# Side-chain choices for a minibinder against a DUF1573 domain

This site asks a binder to cover strands and loops of mixed chemistry: hydrophobic and aromatic patches lie among serines, threonines, glutamines and charged groups. The problem is to shield the nonpolar surface while leaving the polar groups suitable partners.

The target is a DUF1573 domain-containing protein from Rikenellaceae, possibly represented here by one domain. All structures and binding effects below are computed, and none is measured.

Target sequence: MMKFEQTSSDFGEVAQGEKVVLFYTFENAGGSDLVIYEAIPSCGCTSPKFDESPVKPGEKRTVEVTFDSDGWSGKQQKSITFKTNGVPDYTTILLSGTVN

Starting binder: SKKLKELKEILEEFKNRVLEKEEEDEDDEIIMNILNDAEALVEYLARKDGKDDESFINHFLNRMEEGLKKVKDEEAAKELKEIIEKIKEEIKQ

Co-folded model of the target and the binder:
Amino acid sequence: MMKFEQTSSDFGEVAQGEKVVLFYTFENAGGSDLVIYEAIPSCGCTSPKFDESPVKPGEKRTVEVTFDSDGWSGKQQKSITFKTNGVPDYTTILLSGTVN
Amino acid sequence: SKKLKELKEILEEFKNRVLEKEEEDEDDEIIMNILNDAEALVEYLARKDGKDDESFINHFLNRMEEGLKKVKDEEAAKELKEIIEKIKEEIKQ
Repeated sequence: MMKFEQTSSDFGEVAQGEKVVLFYTFENAGGSDLVIYEAIPSCGCTSPKFDESPVKPGEKRTVEVTFDSDGWSGKQQKSITFKTNGVPDYTTILLSGTVN
Repeated sequence: SKKLKELKEILEEFKNRVLEKEEEDEDDEIIMNILNDAEALVEYLARKDGKDDESFINHFLNRMEEGLKKVKDEEAAKELKEIIEKIKEEIKQ
């Protein structure tokens, strides 16, 4: 089971053109190795980066999420969905904020 | 494809309308979840890496349709239904 400490994060206010970097911590709360098959953002402006090696039971890892605010303005909400071998097999995280 | 780009613009505009509202609506969270799922699916389809994950596509479609049943605003539900049908057309192509 891919269990995030927080499933949403607010990056506050950033100026257009800034790249926002957020970190999400998750744990494998299951009894067997967690394999992450894919991470699919709702927008090409949002890029997840993480160690793709199997995650051992009880191990914690961090996902680095970058949002490129160039070309965006106003309030934003983006998502990333992870496909895993766990239960549930799909887990979604959100990022929200404002681009000025 | 041109249709996928058009869908991205429609979704962005819809999200802007929801996010920029001054008054909260009970439907807002449901609508945003549907719009985020739609954007993820459109982004996935636009990558055209030659291997579509049917499980991934079905997951988002099912979640969007489940959410649509809970939307009380009839005009928003109609607009969302049209978006979902356009996405389904792109999947078949």

The binder has 93 residues and meets the target with three helices and a loop. Each mutant is made from, and compared with, the reference, meaning the best design so far. Substitutions are always in the binder.

## The Tyr90 face and the two loop-side margins

His59Asn replaces a helix 3 residue that packs against target Tyr90. Predicted affinity is essentially unchanged, and the starting design remains the reference. Asn59 keeps that packing and hydrogen-bonds to target Asp89, and binder Arg63 also reaches Tyr90. However, helix 2 loses contacts with the target's Ser42–Gly44 loop, so gains and losses may cancel.

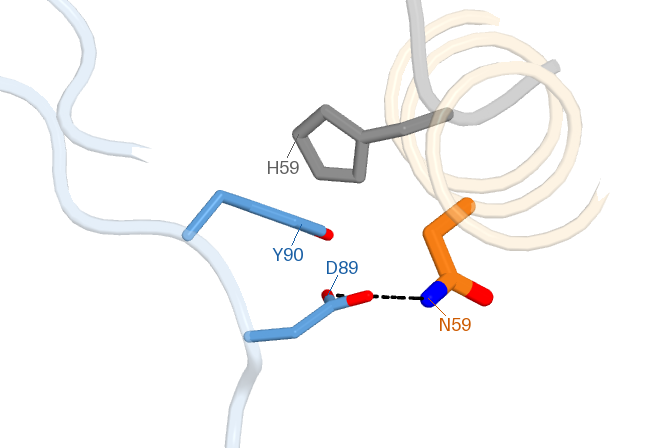
His59Asn beside target Asp89 and Tyr90, with the old side chain gray, the new one orange and target residues blue. These views use one predicted model apiece and draw its polar contacts as dashes; the text follows the consensus of the predictions, so the two can differ.

Glu20Lys+Arg63Tyr alters helices 1 and 3. Glu20 lies against target Lys75 and hydrogen-bonds to its backbone, while Arg63 hydrogen-bonds to target Thr92. The mutant is much less likely to bind, by the model, and has no reliable placement. Lysine facing Lys75 could be repulsive, but either substitution may be responsible.

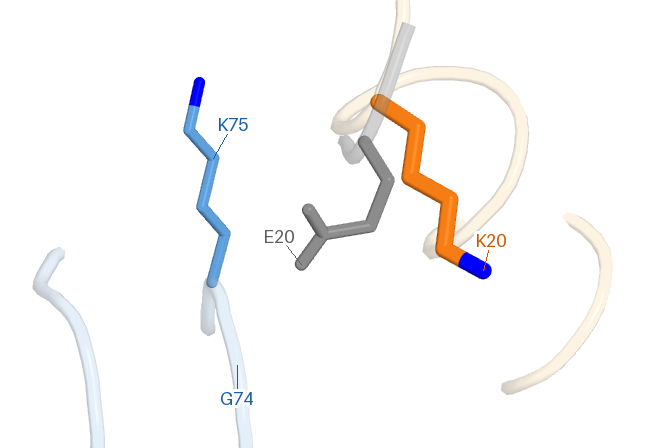
Glu20Lys with target Gly74 and Lys75.

Ala40Ser adds a hydroxyl to a helix 2 residue resting on target Ser42. The mutant is predicted to bind more tightly and becomes the reference. Ser40 only grazes target Ile40, Pro41, Ser42 and Ser79, so no clear contact explains the gain. A small polar group may suit this partly polar spot.

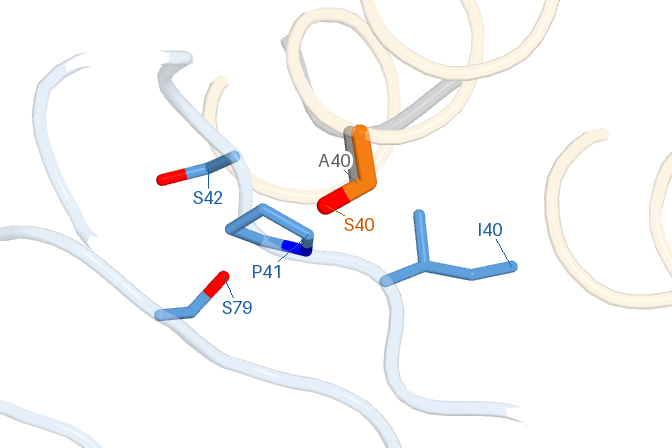
Ala40Ser among target Ile40, Pro41, Ser42 and Ser79.

Ser55Asp changes a helix 3 residue that hydrogen-bonds to target Lys83 and Tyr90. The modelled interaction stays about as strong, and the substitution is not kept. Asp55 retains one bond to Tyr90 but loses the backbone bond and the link to Lys83. Its charge also sits near target Asp89, which may offset any attraction to the lysine.

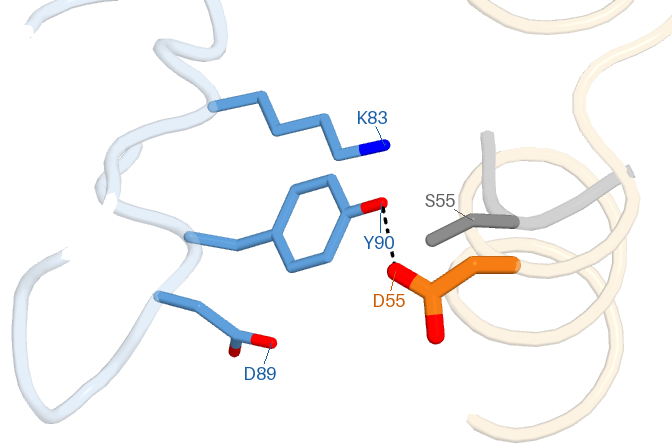
Ser55Asp with target Lys83, Asp89 and Tyr90.

## The central strands and their flanks

Asn36Asp converts an amide to a carboxylate in helix 2, where Asn36 hydrogen-bonds to target Gln77 and packs against Ser79. The substitution is expected to reduce affinity sharply. Asp36 still bonds to Gln77, but the Ser79 packing disappears. The side chains are nearly identical in size, so the likely cost is burying a charge or losing the amide's hydrogen-bond donor.

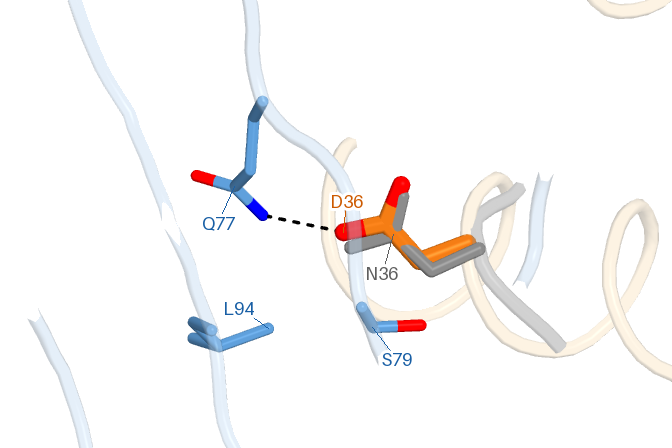
Asn36Asp with target Gln77, Ser79 and Leu94.

His59Tyr sets a larger ring where histidine meets target Tyr90. No appreciable change in affinity is predicted, and the reference stands. Tyr59 makes the same contact. With asparagine also tolerated, this position appears to demand little of its side chain.

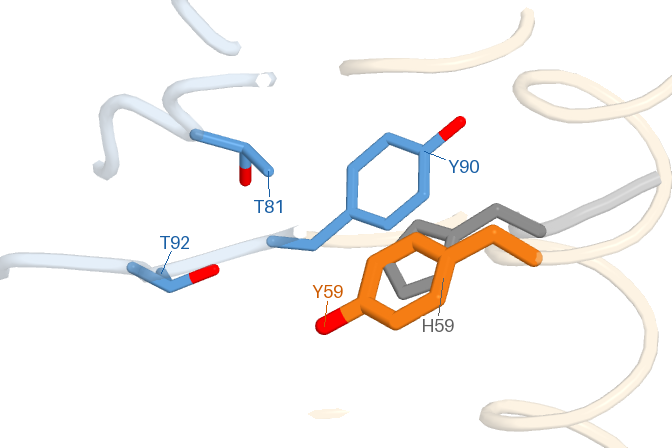
His59Tyr with target Thr81, Tyr90 and Thr92.

Glu20Trp+Glu39Arg removes two acids, one bonded to the backbone of target Lys75 and the other, in helix 2, lying against target Ser42. The pair is predicted to destabilize the complex severely. No dependable binding geometry emerges, so the lost backbone bond and the charge reversal are both candidate causes.

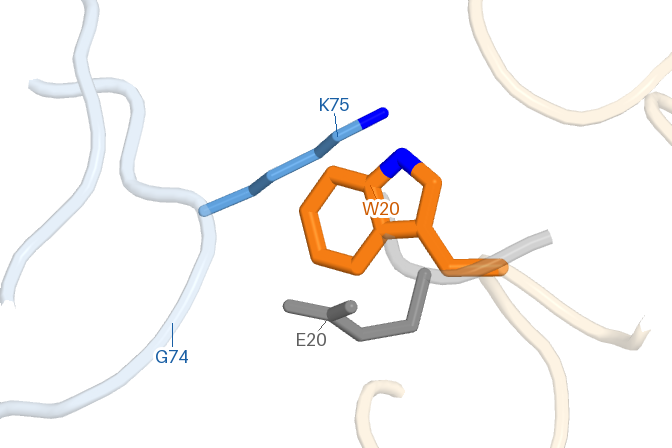
Glu20Trp with target Gly74 and Lys75.

Leu19Phe+Ser40Arg enlarges two side chains. Leu19, in helix 1, packs against target Lys75 and Gln76, and Ser40 lightly contacts the region around target Ser42. This mutant is predicted to bind far more weakly, with no trustworthy pose. Arginine may be too long for a space that accepts alanine and serine, although the phenylalanine could contribute.

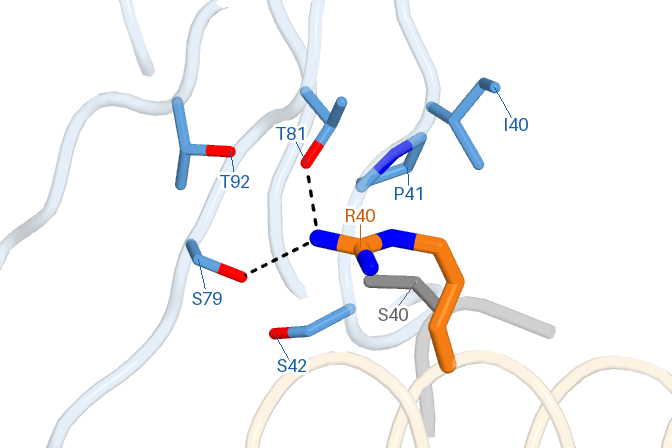
Ser40Arg with target Ile40, Pro41, Ser42, Ser79, Thr81 and Thr92.

Asn36Glu+Ser55Leu replaces the partner of target Gln77 and Ser79 together with the partner of target Lys83 and Tyr90. The modelled interaction gets much weaker. Glu36 hydrogen-bonds to target Ser42 and Ser79 and packs along Gln77 and Lys78, while Leu55 scarcely reaches Tyr90. The new bonds may not repay the burial of a charge, and the loss of serine's bonds could add to the cost.

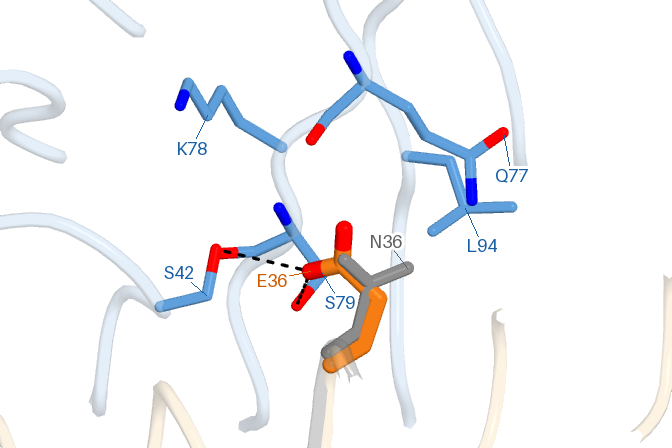
Asn36Glu with target Ser42, Gln77, Lys78, Ser79 and Leu94.

Asn36Arg+Ser40Glu puts opposite charges on successive turns of helix 2, replacing residues that face target Gln77, Ser79 and Ser42. By the model, binding becomes far less likely, and the binder's position is uncertain. Long charged side chains plausibly fit poorly against this uncharged patch, though their effects cannot be separated.

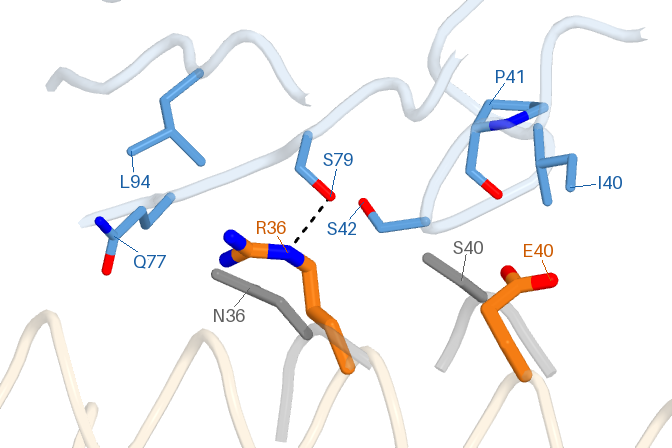
Asn36Arg+Ser40Glu with target Ile40, Pro41, Ser42, Gln77, Ser79 and Leu94.

## Around Lys75, Thr81 and Lys83

Glu20Val+Arg63Lys changes the residues that hydrogen-bond to the target's Lys75 backbone and to its Thr92. The mutant is predicted to bind more weakly. Val20 makes no lasting contact and Lys63 only brushes Thr92. Valine cannot form the side-chain bond and lysine lacks arginine's broad donor group, so either loss could matter.

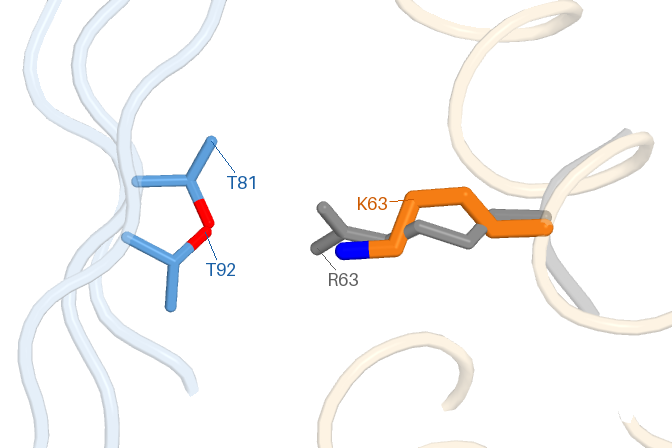
Arg63Lys with target Thr81 and Thr92.

Glu39Arg+Phe60Tyr reverses the charge beside target Ser42 and adds a hydroxyl to the helix 3 ring that packs against target Thr81. A large drop in affinity is expected, and the model finds no convincing arrangement. Both mutants carrying Arg39 fare badly, but neither isolates it, and a buried tyrosine hydroxyl could also be costly.

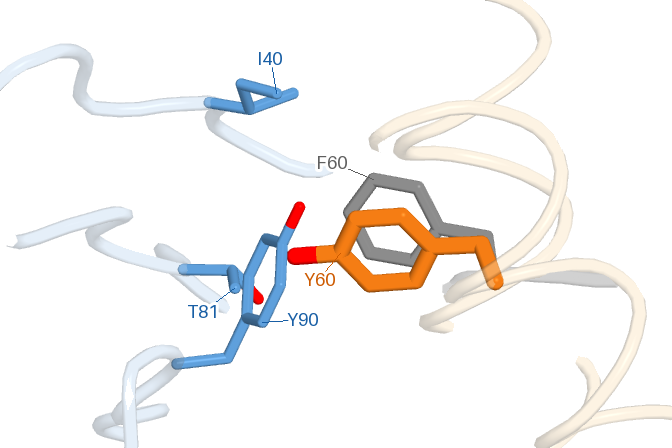
Phe60Tyr, laid onto the earlier design's pose, with target Ile40, Thr81 and Tyr90.

Lys15Leu+Glu43Lys changes helices 1 and 2. Lys15 hydrogen-bonds to the backbone of target Gln77, close to the like charge of target Lys78, and Glu43 packs against target Cys43. The substitutions are predicted to destabilize the complex greatly, leaving its geometry unresolved. Leucine would relieve the repulsion but forfeit the bond, and lysine may be a poor match for the cysteine loop.

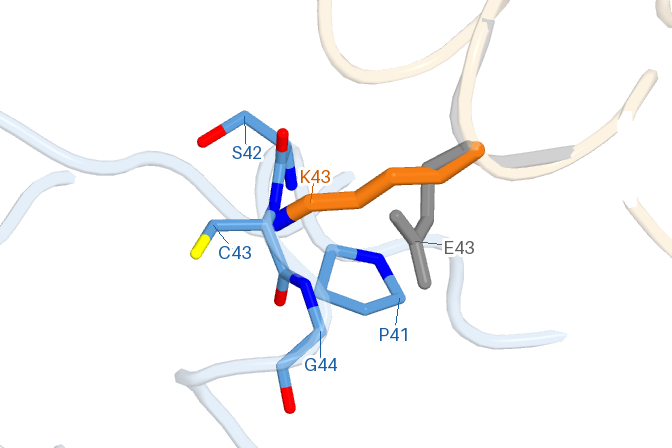
Glu43Lys, laid onto the earlier design's pose, with target Pro41, Ser42, Cys43 and Gly44.

Glu20Ile+Phe60Trp exchanges the partner of target Lys75 for a hydrocarbon and enlarges the ring on target Thr81. Predicted binding is much weaker, and no pose can be trusted. Isoleucine cannot make glutamate's bond, and tryptophan may crowd the strand surface.

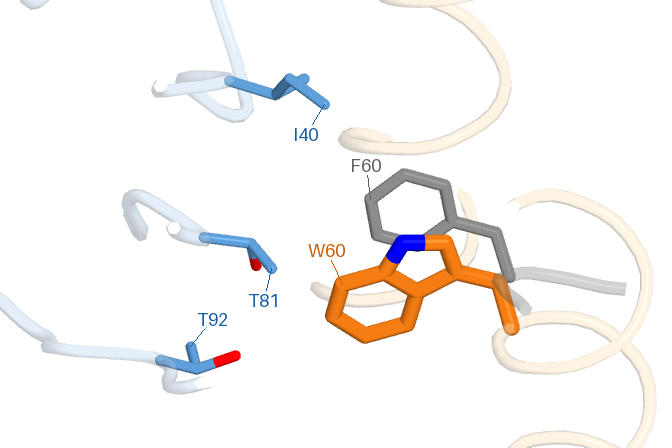
Phe60Trp with target Ile40, Thr81 and Thr92.

Asp53Asn neutralizes a binder loop residue that forms a salt bridge with target Lys83. The mutant is about as likely to bind, by the model, and is not carried forward. Asn53 loses the bridge and makes only a glancing contact with target Glu38. The bridge may be worth little because a nearby acid offsets it.

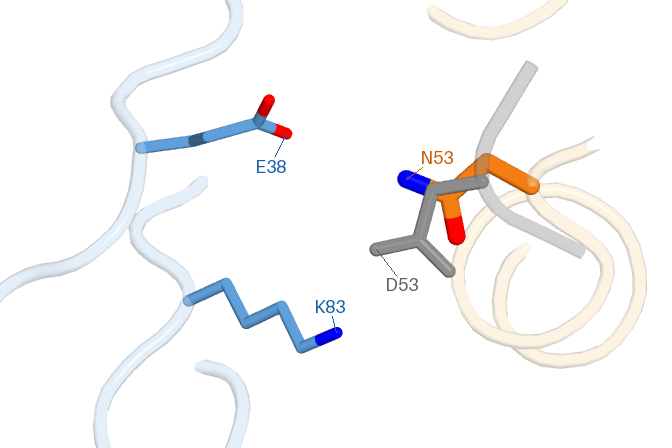
Asp53Asn with target Glu38 and Lys83.

Leu19Phe+Ser55Pro changes the residue lying on target Lys75 and Gln76 and the serine bonded to target Lys83 and Tyr90. The pair is expected to reduce affinity substantially. Phe19 keeps leucine's partners, but Pro55 hardly meets Tyr90. Binder Glu20 also loses its backbone bond and Asn36 its Ser79 packing, which suggests that one or both substitutions shift the whole binder.

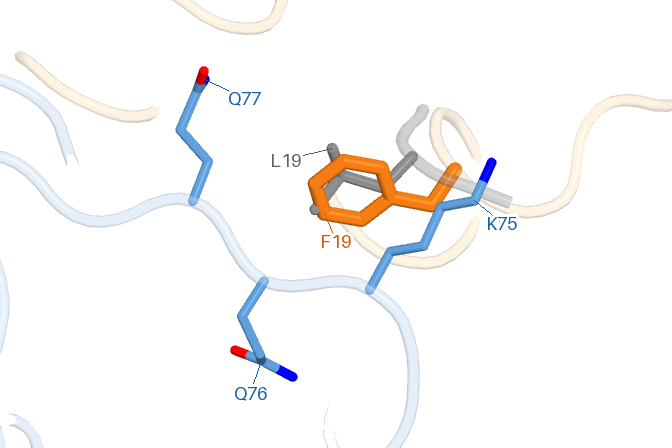
Leu19Phe with target Lys75, Gln76 and Gln77.

## The Pro41–Gly44 loop, Gly74 and the Ile40 patch

Lys3Met+Glu43Phe replaces a helix 1 lysine with no persistent target contact and the glutamate on target Cys43. The modelled interaction gets stronger, and this mutant, which retains Ser40, becomes the reference. Phe43 spreads across target Pro41, Cys43 and Gly44, while Met3 remains out of contact. A flat ring covering this largely nonpolar loop is the likelier explanation, though an indirect effect of Met3 is not excluded.

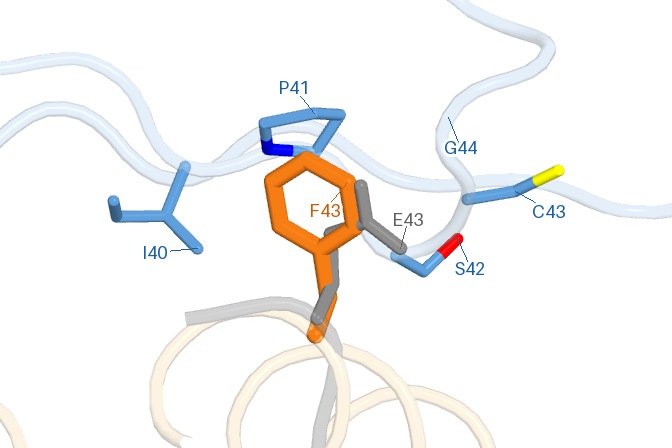
Glu43Phe with target Ile40, Pro41, Ser42, Cys43 and Gly44.

Asn16Tyr+Glu20Trp brings two aromatics into helix 1, where Asn16 skims target Lys75 and Glu20 bonds to its backbone. The mutant is predicted to bind far more weakly. Tyr16 finds no stable partner, and Trp20 lies on target Gly74 instead of Lys75. That packing may be a poor exchange for the hydrogen bond.

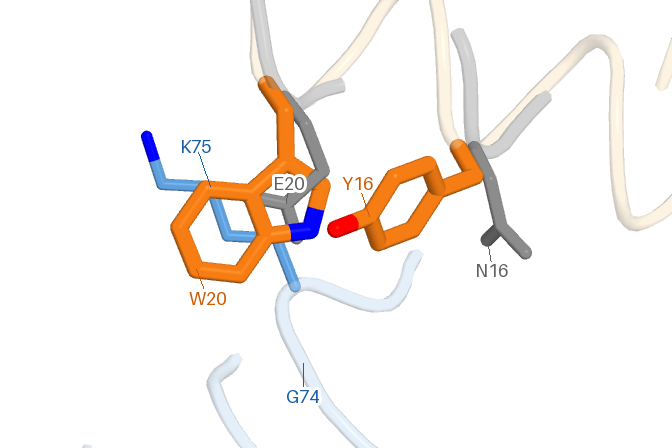
Asn16Tyr+Glu20Trp with target Gly74 and Lys75.

Phe56Ile trims a helix 3 residue that packs among target Glu38, Ile40, Lys83 and Tyr90. It is expected to enhance affinity greatly and gives the new reference. Ile56 keeps these partners and adds a backbone hydrogen bond to Tyr90, one that the starting design also had. Binder Asp53 no longer sits close to target Glu38, and Arg63 loses its bond to target Thr92. The compact, branched side chain probably lets the helix seat better, although the contacts alone do not explain so large a gain.

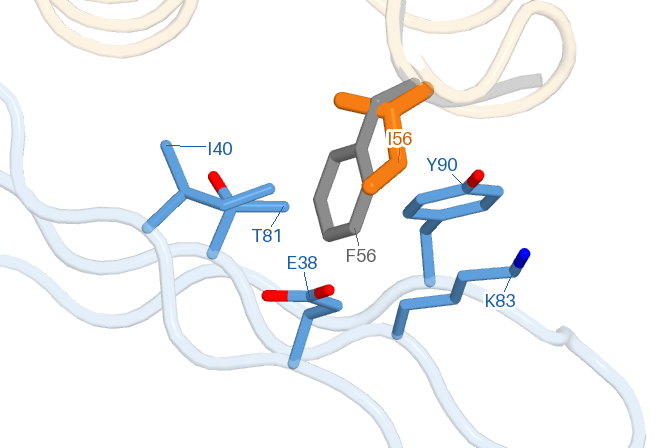
Phe56Ile with target Glu38, Ile40, Thr81, Lys83 and Tyr90.

## What the site favors

The best design carries Lys3Met+Ala40Ser+Glu43Phe+Phe56Ile. It is predicted to bind far more tightly than the starting binder, with a confidently modelled interface.

Final binder: SKMLKELKEILEEFKNRVLEKEEEDEDDEIIMNILNDAESLVFYLARKDGKDDESIINHFLNRMEEGLKKVKDEEAAKELKEIIEKIKEEIKQ

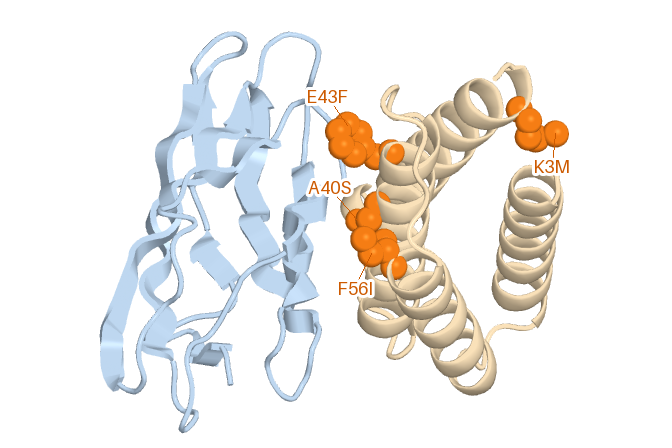
The whole final complex, with the target pale blue, the binder pale orange and side chains that differ from the start as orange spheres.

The predictions favor nonpolar side chains matched to each patch: compact Ile56 against target Ile40 and Tyr90, and probably aromatic Phe43 over the target's Pro41–Gly44 loop. Between them, they favor small, uncharged polar residues, with Ser40 near target Ser42 and Asn36 on target Gln77 and Ser79. The single substitutions at binder positions 36, 40 and 56 give the clearest evidence.

On helix 1, the predictions favor keeping Glu20 and Lys15 bonded to the target backbone, with Leu19 packed alongside. They also support retaining Glu39 by target Ser42 and Phe60 on target Ile40 and Thr81. All of these preferences come from paired substitutions and are less certain. Binder positions 53 and 59 look permissive, and position 55 accepts serine or aspartate.

The modelled results argue against charge at binder position 36 and, more tentatively, against long charged residues at 40, positive charge at 39 or 43, larger rings at 19 or 60, and leucine or proline at 55.